The site on this DOG1 domain-containing protein poses a mixed chemical problem: its helices present aliphatic and aromatic side chains alongside acidic and basic ones, and a nearby loop carries arginines. A binder must cover the nonpolar surface while compensating any charges it removes from water.

The target sequence is: MRRTGAFGAEVAAVQVILGTWLQLMQSVLDRLVEVPREPVHEAEHRAYVAEAIDHHVSYFFARSILALRDPAVALCPPRLSQLARALLWMGGWQPTAALRLVPTGTLSAEQASSLEAIRAVTRAAVAAVEKEMRMVQNDGLVRLMMAGRAVASAAAVAAAEKAAIGRMVARQWTVAVVADSLRMEVLRRVVAVLSPLQAVDFLAEVVRMEISMHQT

The starting design, a 70-residue minibinder, is: MTKEELKNMDFGKVLFENIKLIRYGKKEESMKVIKEFLELHPEEDKEEVGDILRVVLGDEIGDEFVEYMN

A model of the two together, with the target as the first chain:
Amino acid sequence: MRRTGAFGAEVAAVQVILGTWLQLMQSVLDRLVEVPREPVHEAEHRAYVAEAIDHHVSYFFARSILALRDPAVALCPPRLSQLARALLWMGGWQPTAALRLVPTGTLSAEQASSLEAIRAVTRAAVAAVEKEMRMVQNDGLVRLMMAGRAVASAAAVAAAEKAAIGRMVARQWTVAVVADSLRMEVLRRVVAVLSPLQAVDFLAEVVRMEISMHQT
Amino acid sequence: MTKEELKNMDFGKVLFENIKLIRYGKKEESMKVIKEFLELHPEEDKEEVGDILRVVLGDEIGDEFVEYMN
């Protein structure tokens, strides 16, 4: 059977990209968990952290192109576990929740202070994304309501609905991209605050979460 | 990538490597890799691959890949 099946190329593309990304994440997780912890291995710690970050960048890059074509599939991917469906935020994990995966027992006072600042900025950014999505949805609904009231023919109503849907789709793409950018920014900022070994442990937990979100 | 490596890869891994190449501005290398992969994997449905490339790379770039493969 072709990957595109009854659901089309967008769903097939999501499944191929997601499936491959999860294979890469499992491989990286194994390295993050198994790496020797002594300071002499710091170069290896940095390399595995960099590899994990690079795989996330590639995945979010591909999602930004996917979201341009079909933001609904990007915002609600197929094949999510029950856990992922319950916790889904704008097509993925909630950025503030990822901050709870930082290994708090090893933090200096300076690191803890920096992470709290990141948490505050992240909460504000999450609220801004949520507000934008509500505005996108409200504006689209209002335009549909106004179009239906202003026109007399079925053809004019259909044209107005198509235009309203098109505007909403374009704005949803922006929300999807901004949400992924926020996820990427959280990962980069946290890794920058942490030592290489702390970053290994943090990314191992992030990757475990991501893998579990897609297991049924 | 060598021919031997491409023989042993599936489409998803090749696609992910090509996303990386495109991120680094190496579009021509990306197209050559995909073309060679498809030559080594006649079981792959070229029309389906083309449809997926348009989704992942966008219509303009995806159309360039499809034309290059034909």

Each round makes replacements in the binder and compares the variant with the parent sequence, the best design up to that point. All structures and effects come from comparing computed predictions, not from measurement.

## Round 1: Y24 and L53

The Y24->R, L53->A variant is expected to bind more strongly than the starting design. On binder helix 2, Y24 hydrogen bonds to target D54, whereas the arginine only grazes it. Position 53 makes no lasting contact in either form. Elsewhere, binder I19 gains packing against target A62, and binder D45 loses its packing against target R2. A positive charge near an aspartate may help, but neither replacement is tested alone. Both are carried forward.

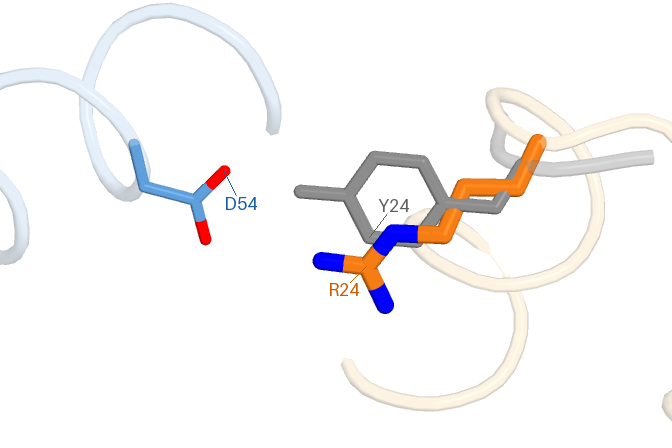
The Y24->R replacement beside target D54, with the old side chain in gray, the new one in orange and the target residue in blue. Here and below, any dashes link polar atoms that lie close in one sampled model; some don't hold up in repeat predictions, and the text doesn't count them.

## Round 2: M69

With M69->W, predicted affinity goes down. Neither methionine nor tryptophan at this helix 5 position keeps contact with the target, so the contacts do not explain the loss. The parent sequence stands.

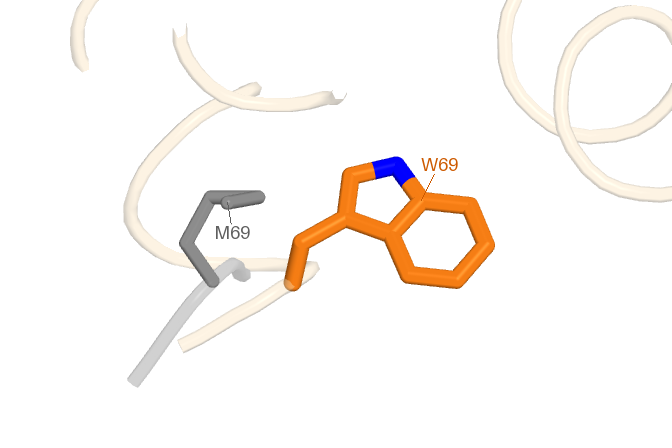
The M69->W replacement, with no target residue near enough to draw.

## Round 3: L15 and I19

The L15->S, I19->V variant is modelled as a far weaker binder than the parent sequence and is discarded. In the parent, L15 packs against target I17, and I19 against target S58, F61 and A62. The variant cannot be placed reliably on the target. Both replacements remove nonpolar bulk from helix 2, which plausibly undermines this packing, although their shares cannot be separated.

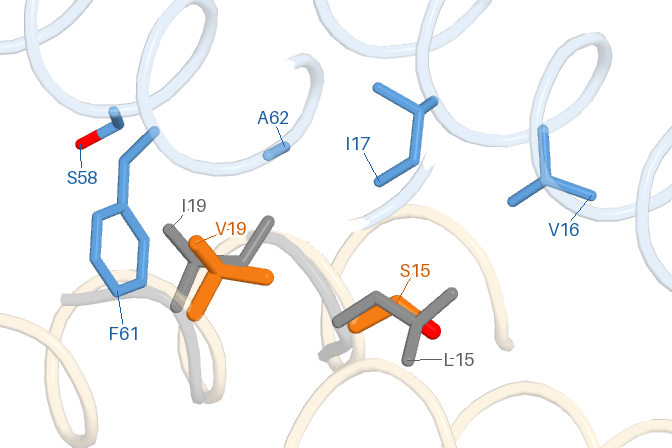
L15->S and I19->V, laid onto the earlier design's pose, with target V16, I17, S58, F61 and A62.

## Round 4: F11 and R23

The F11->Y, R23->A variant is predicted to bind far more weakly, and the parent sequence is kept. Binder F11 rests against target R3, while binder R23 forms a salt bridge with target D54, hydrogen bonds to S58 and lies across V57 and F61. No dependable binding mode emerges for the variant. Alanine offers neither arginine's charged tip nor its long aliphatic stem, making it the likelier cause, though the tyrosine hydroxyl may contribute.

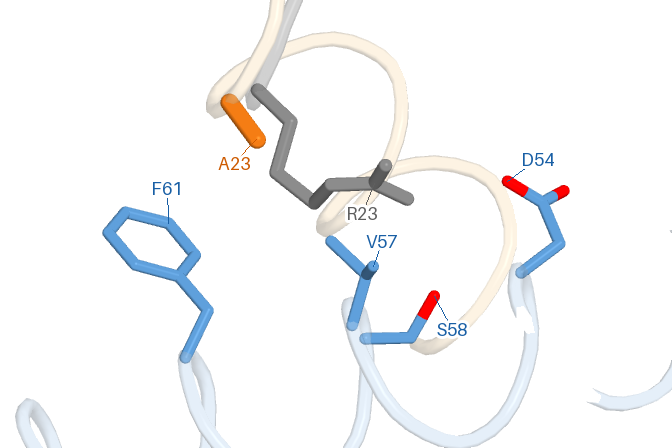
The R23->A replacement with target D54, V57, S58 and F61.

## Round 5: I34 and V55

For I34->M with V55->E, computed affinity rises, and both join the parent sequence. Position 34 has no stable target contact before or after. On helix 4, V55 packs against target A9, E10, A13 and R69; glutamate retains the packing on A9, E10 and A13, but brings a like charge close to E10. Meanwhile, binder R24 gains a salt bridge to target D54, and binder I19 loses target A62. The new bridge may outweigh the repulsion, but the gain belongs to the pair.

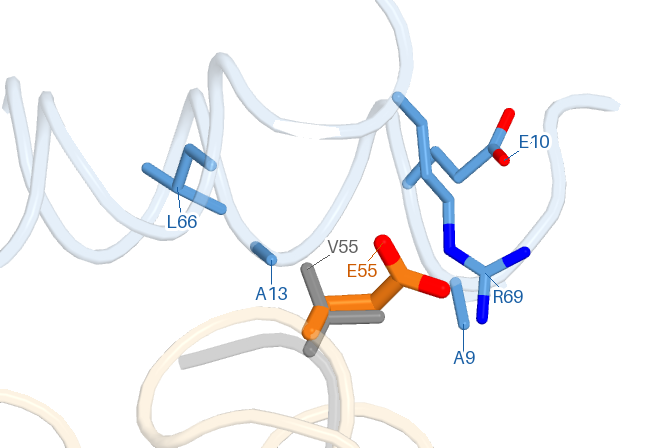
The V55->E replacement with target A9, E10, A13, L66 and R69.

## Round 6: L57

Set against the parent sequence, the L57->F variant is a roughly equivalent binder in the prediction and is not adopted. Leucine and phenylalanine both merely brush target I65, so the ring apparently finds little extra surface to cover.

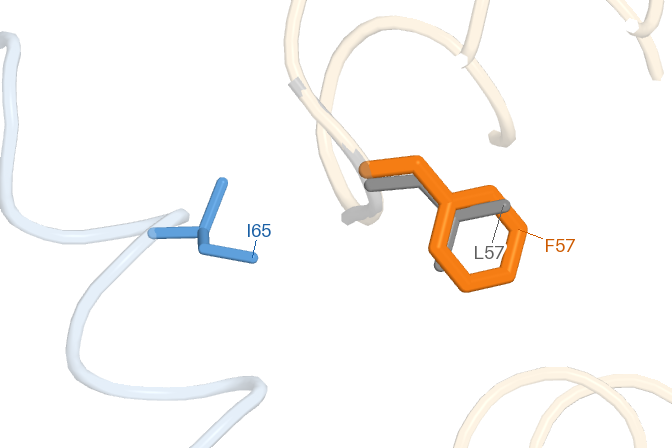
The L57->F replacement beside target I65.

## Round 7: M69

The M69->W variant is expected to bind more strongly than the present parent sequence and takes its place. Again, neither side chain holds a target contact. The same replacement is unfavorable in round 2, before M34 and E55 are present, which suggests a dependence on the surrounding sequence that the contacts leave unexplained.

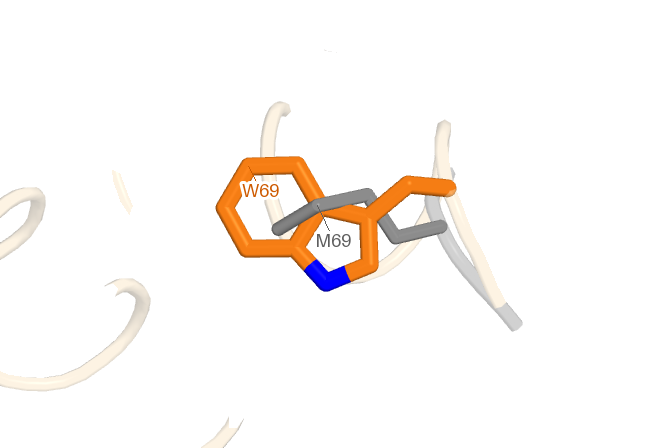
The M69->W replacement, with no target residue within drawing distance.

## Round 8: K26

With K26->R, predicted affinity stays about level, and lysine is retained. Neither basic residue engages the target from this loop. Binder E48 loses its salt bridge to target R2, at no evident cost.

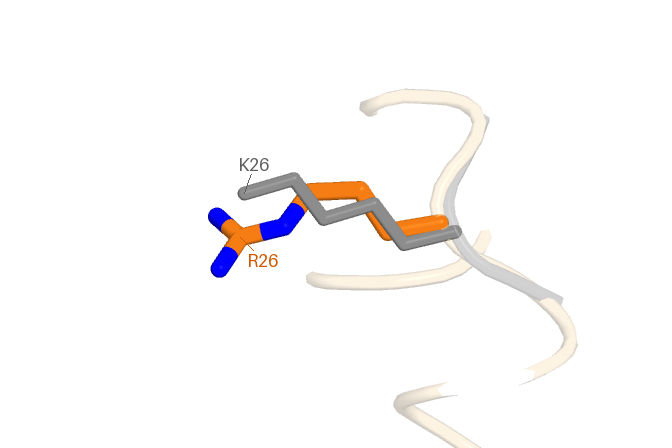
The K26->R replacement, with no target residue close enough to show.

## Round 9: L57 and E67

The L57->F, E67->K variant is a weaker predicted binder than the parent sequence and is set aside. Position 57 still only skims target I65, and position 67 makes no sustained contact with either charge. Binder F11 and I22 even gain packing against target V16 and F61, respectively, so the contacts do not account for the decline.

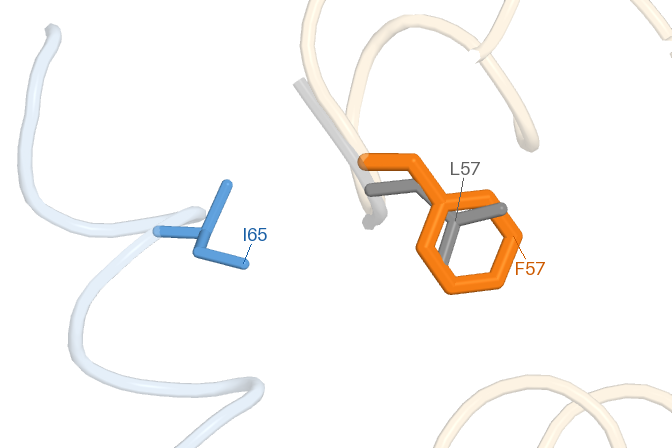
The L57->F replacement with target I65.

## Round 10: E67

The E67->K variant is predicted to bind on par with the parent sequence, which is unchanged. Neither side chain has a persistent target partner. The loss in round 9 therefore seems to require F57, either together with K67 or in the background containing W69.

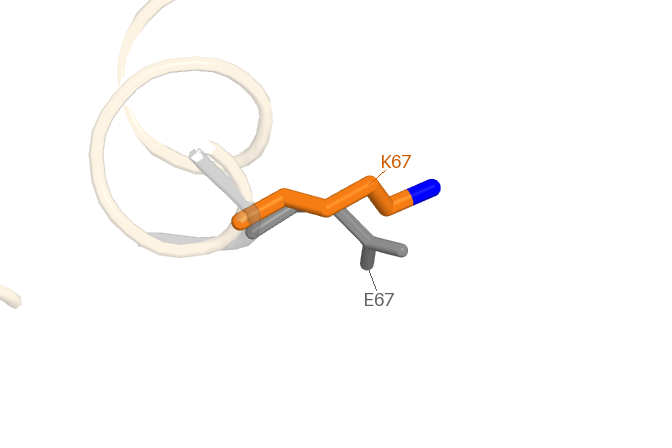
The E67->K replacement, with no target residue near enough to appear.

## Round 11: G12

With G12->E, computed affinity falls sharply, so glycine stays. Binder G12 lightly touches target V16 and T20, whereas glutamate packs against target R3 and V16 and forms a salt bridge with R3. Binder I19 also regains target A62. These added contacts do not explain the loss; possibly a charged side chain is costly to accommodate and desolvate so close to the target helix.

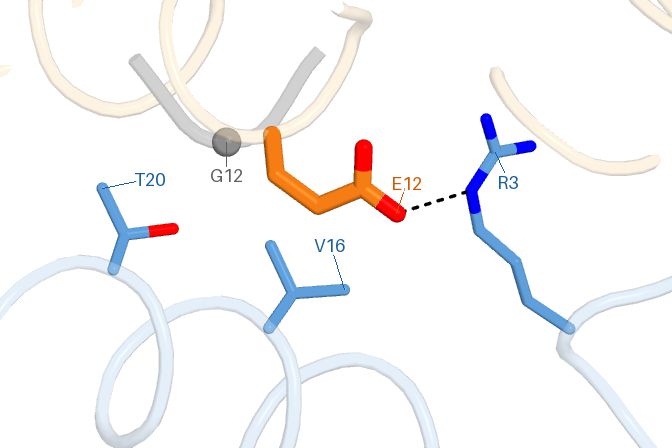
The G12->E replacement with target R3, V16 and T20.

## Round 12: R54 and E55

The R54->L, E55->S variant is modelled as a much weaker binder and is dropped. Binder position 54 holds no contact in either form. In the current parent sequence, E55 packs against target A9, E10 and A13 and also forms a salt bridge with target R69; serine keeps only the packing on E10. Binder F11 loses its packing on target R3, while binder E44 and D45 lose their bridges to target R3 and R2. Serine may be too short for this patch, although an effect of L54 cannot be excluded.

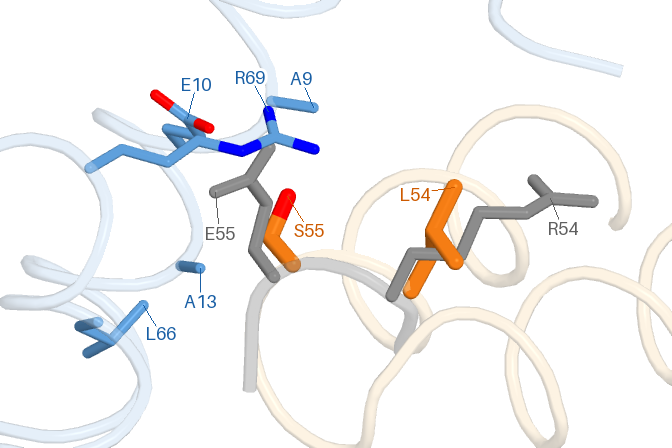
E55->S and R54->L with target A9, E10, A13, L66 and R69.

## Round 13: R24 and D59

The R24->F, D59->H variant is expected to bind far more weakly than the parent sequence and is not kept. Binder R24 pairs with target D54, and binder D59 with target R69, whereas neither new ring maintains any contact. Losing salt bridges in separate parts of the interface is a reasonable explanation, though their individual weights are unknown.

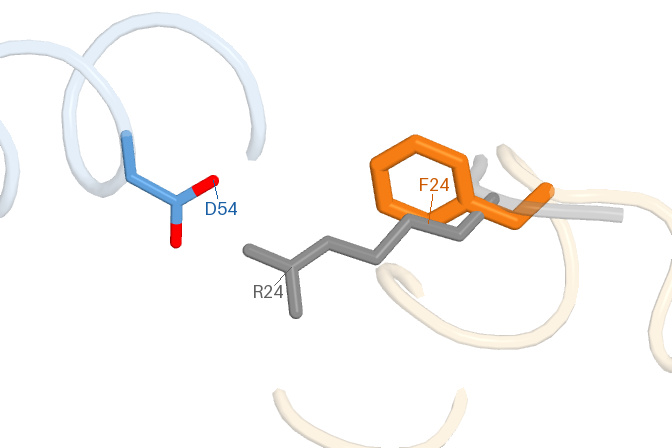
The R24->F replacement beside target D54.

## Round 14: E48 and L57

For E48->K with L57->M, predicted affinity drops steeply, and neither is retained. Binder E48 packs along target R2, R3 and T4, forms salt bridges with both arginines, and hydrogen bonds to T4 and to the backbone of R3 and T4. Binder L57 only grazes target I65. The variant has no trustworthy pose, probably because lysine faces like charges and cannot accept those hydrogen bonds, although it is not tested alone.

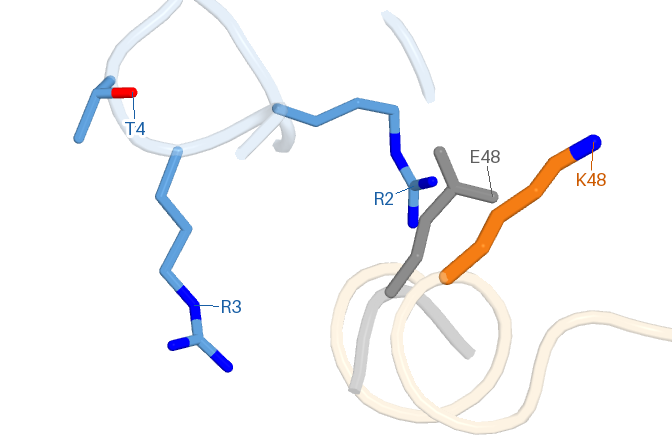
The E48->K replacement with target R2, R3 and T4.

## Round 15: K13 and E55

The K13->E, E55->A variant is a far weaker predicted binder, leaving the parent sequence in place. Binder K13 has marginal contact with target T20 and Q23, and E13 with T20 alone. Alanine at 55 packs against target R69 but gives up the salt bridge and the packing on target A9, E10 and A13. New packing of binder F11 on target V16 and a backbone hydrogen bond from binder G12 to target T20 do not compensate. As in round 12, a small residue at 55 is suspect, but the charge reversal at 13 may also matter.

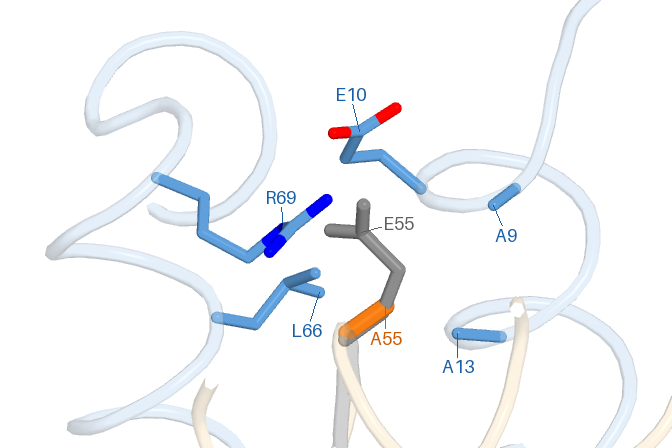
The E55->A replacement with target A9, E10, A13, L66 and R69.

## Round 16: L15 and E48

The L15->M, E48->R variant is expected to bind much more weakly and is rejected. In the parent sequence, L15 now only brushes target V16 and I17, while E48 holds target R2, R3 and T4. The variant cannot be positioned with confidence. Because lysine and arginine at 48 fare alike with different companion replacements, a positive charge facing the basic loop is the probable common cause.

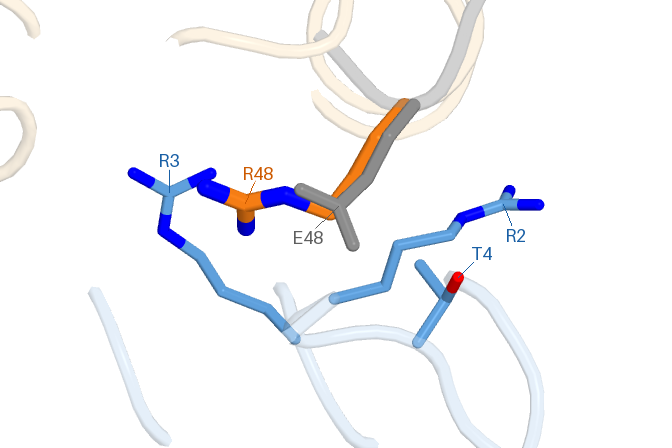
The E48->R replacement, laid onto the earlier design's pose, with target R2, R3 and T4.

## What the predictions favor

The best design is that of round 7, carrying Y24->R, I34->M, L53->A, V55->E and M69->W. Its interface is modelled with confidence, and its predicted binding is far better than that of the starting design.

Its sequence is: MTKEELKNMDFGKVLFENIKLIRRGKKEESMKVMKEFLELHPEEDKEEVGDIAREVLGDEIGDEFVEYWN

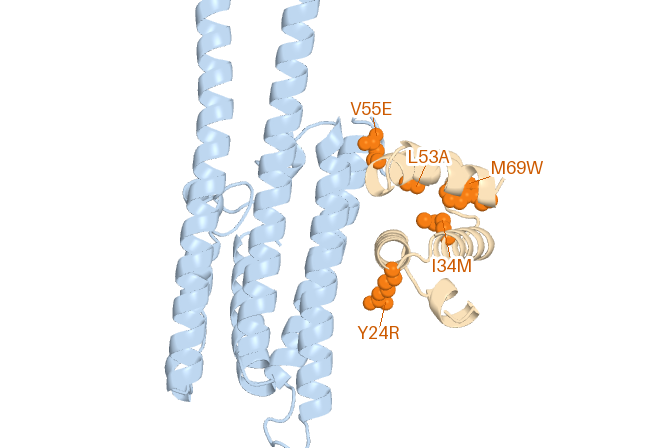
The whole final complex, with the target in pale blue, the binder in pale orange and side chains that differ from the start as orange spheres.

The predictions favor a nonpolar center bordered by complementary charges. Binder F16 covers target I17, T20, W21, L24, S58 and Y59, supported by binder F11, I19, I52 and V56, although F16, I52 and V56 are never varied. Around this center, the preferred binder has arginines at 23 and 24 for target D54, and acids at 44, 45 and especially 48 for the target's R2 to T4 loop. Glutamate at 55, long enough to pack against target A9, E10 and A13, joins binder D59 in pairing with target R69.

The predictions disfavor glutamate in place of binder G12. On the less direct evidence of paired replacements, they also argue against a positive charge at 48, small side chains at 23 or 55, reduced nonpolar bulk at 15 and 19, and removal of the charges at 24 and 59.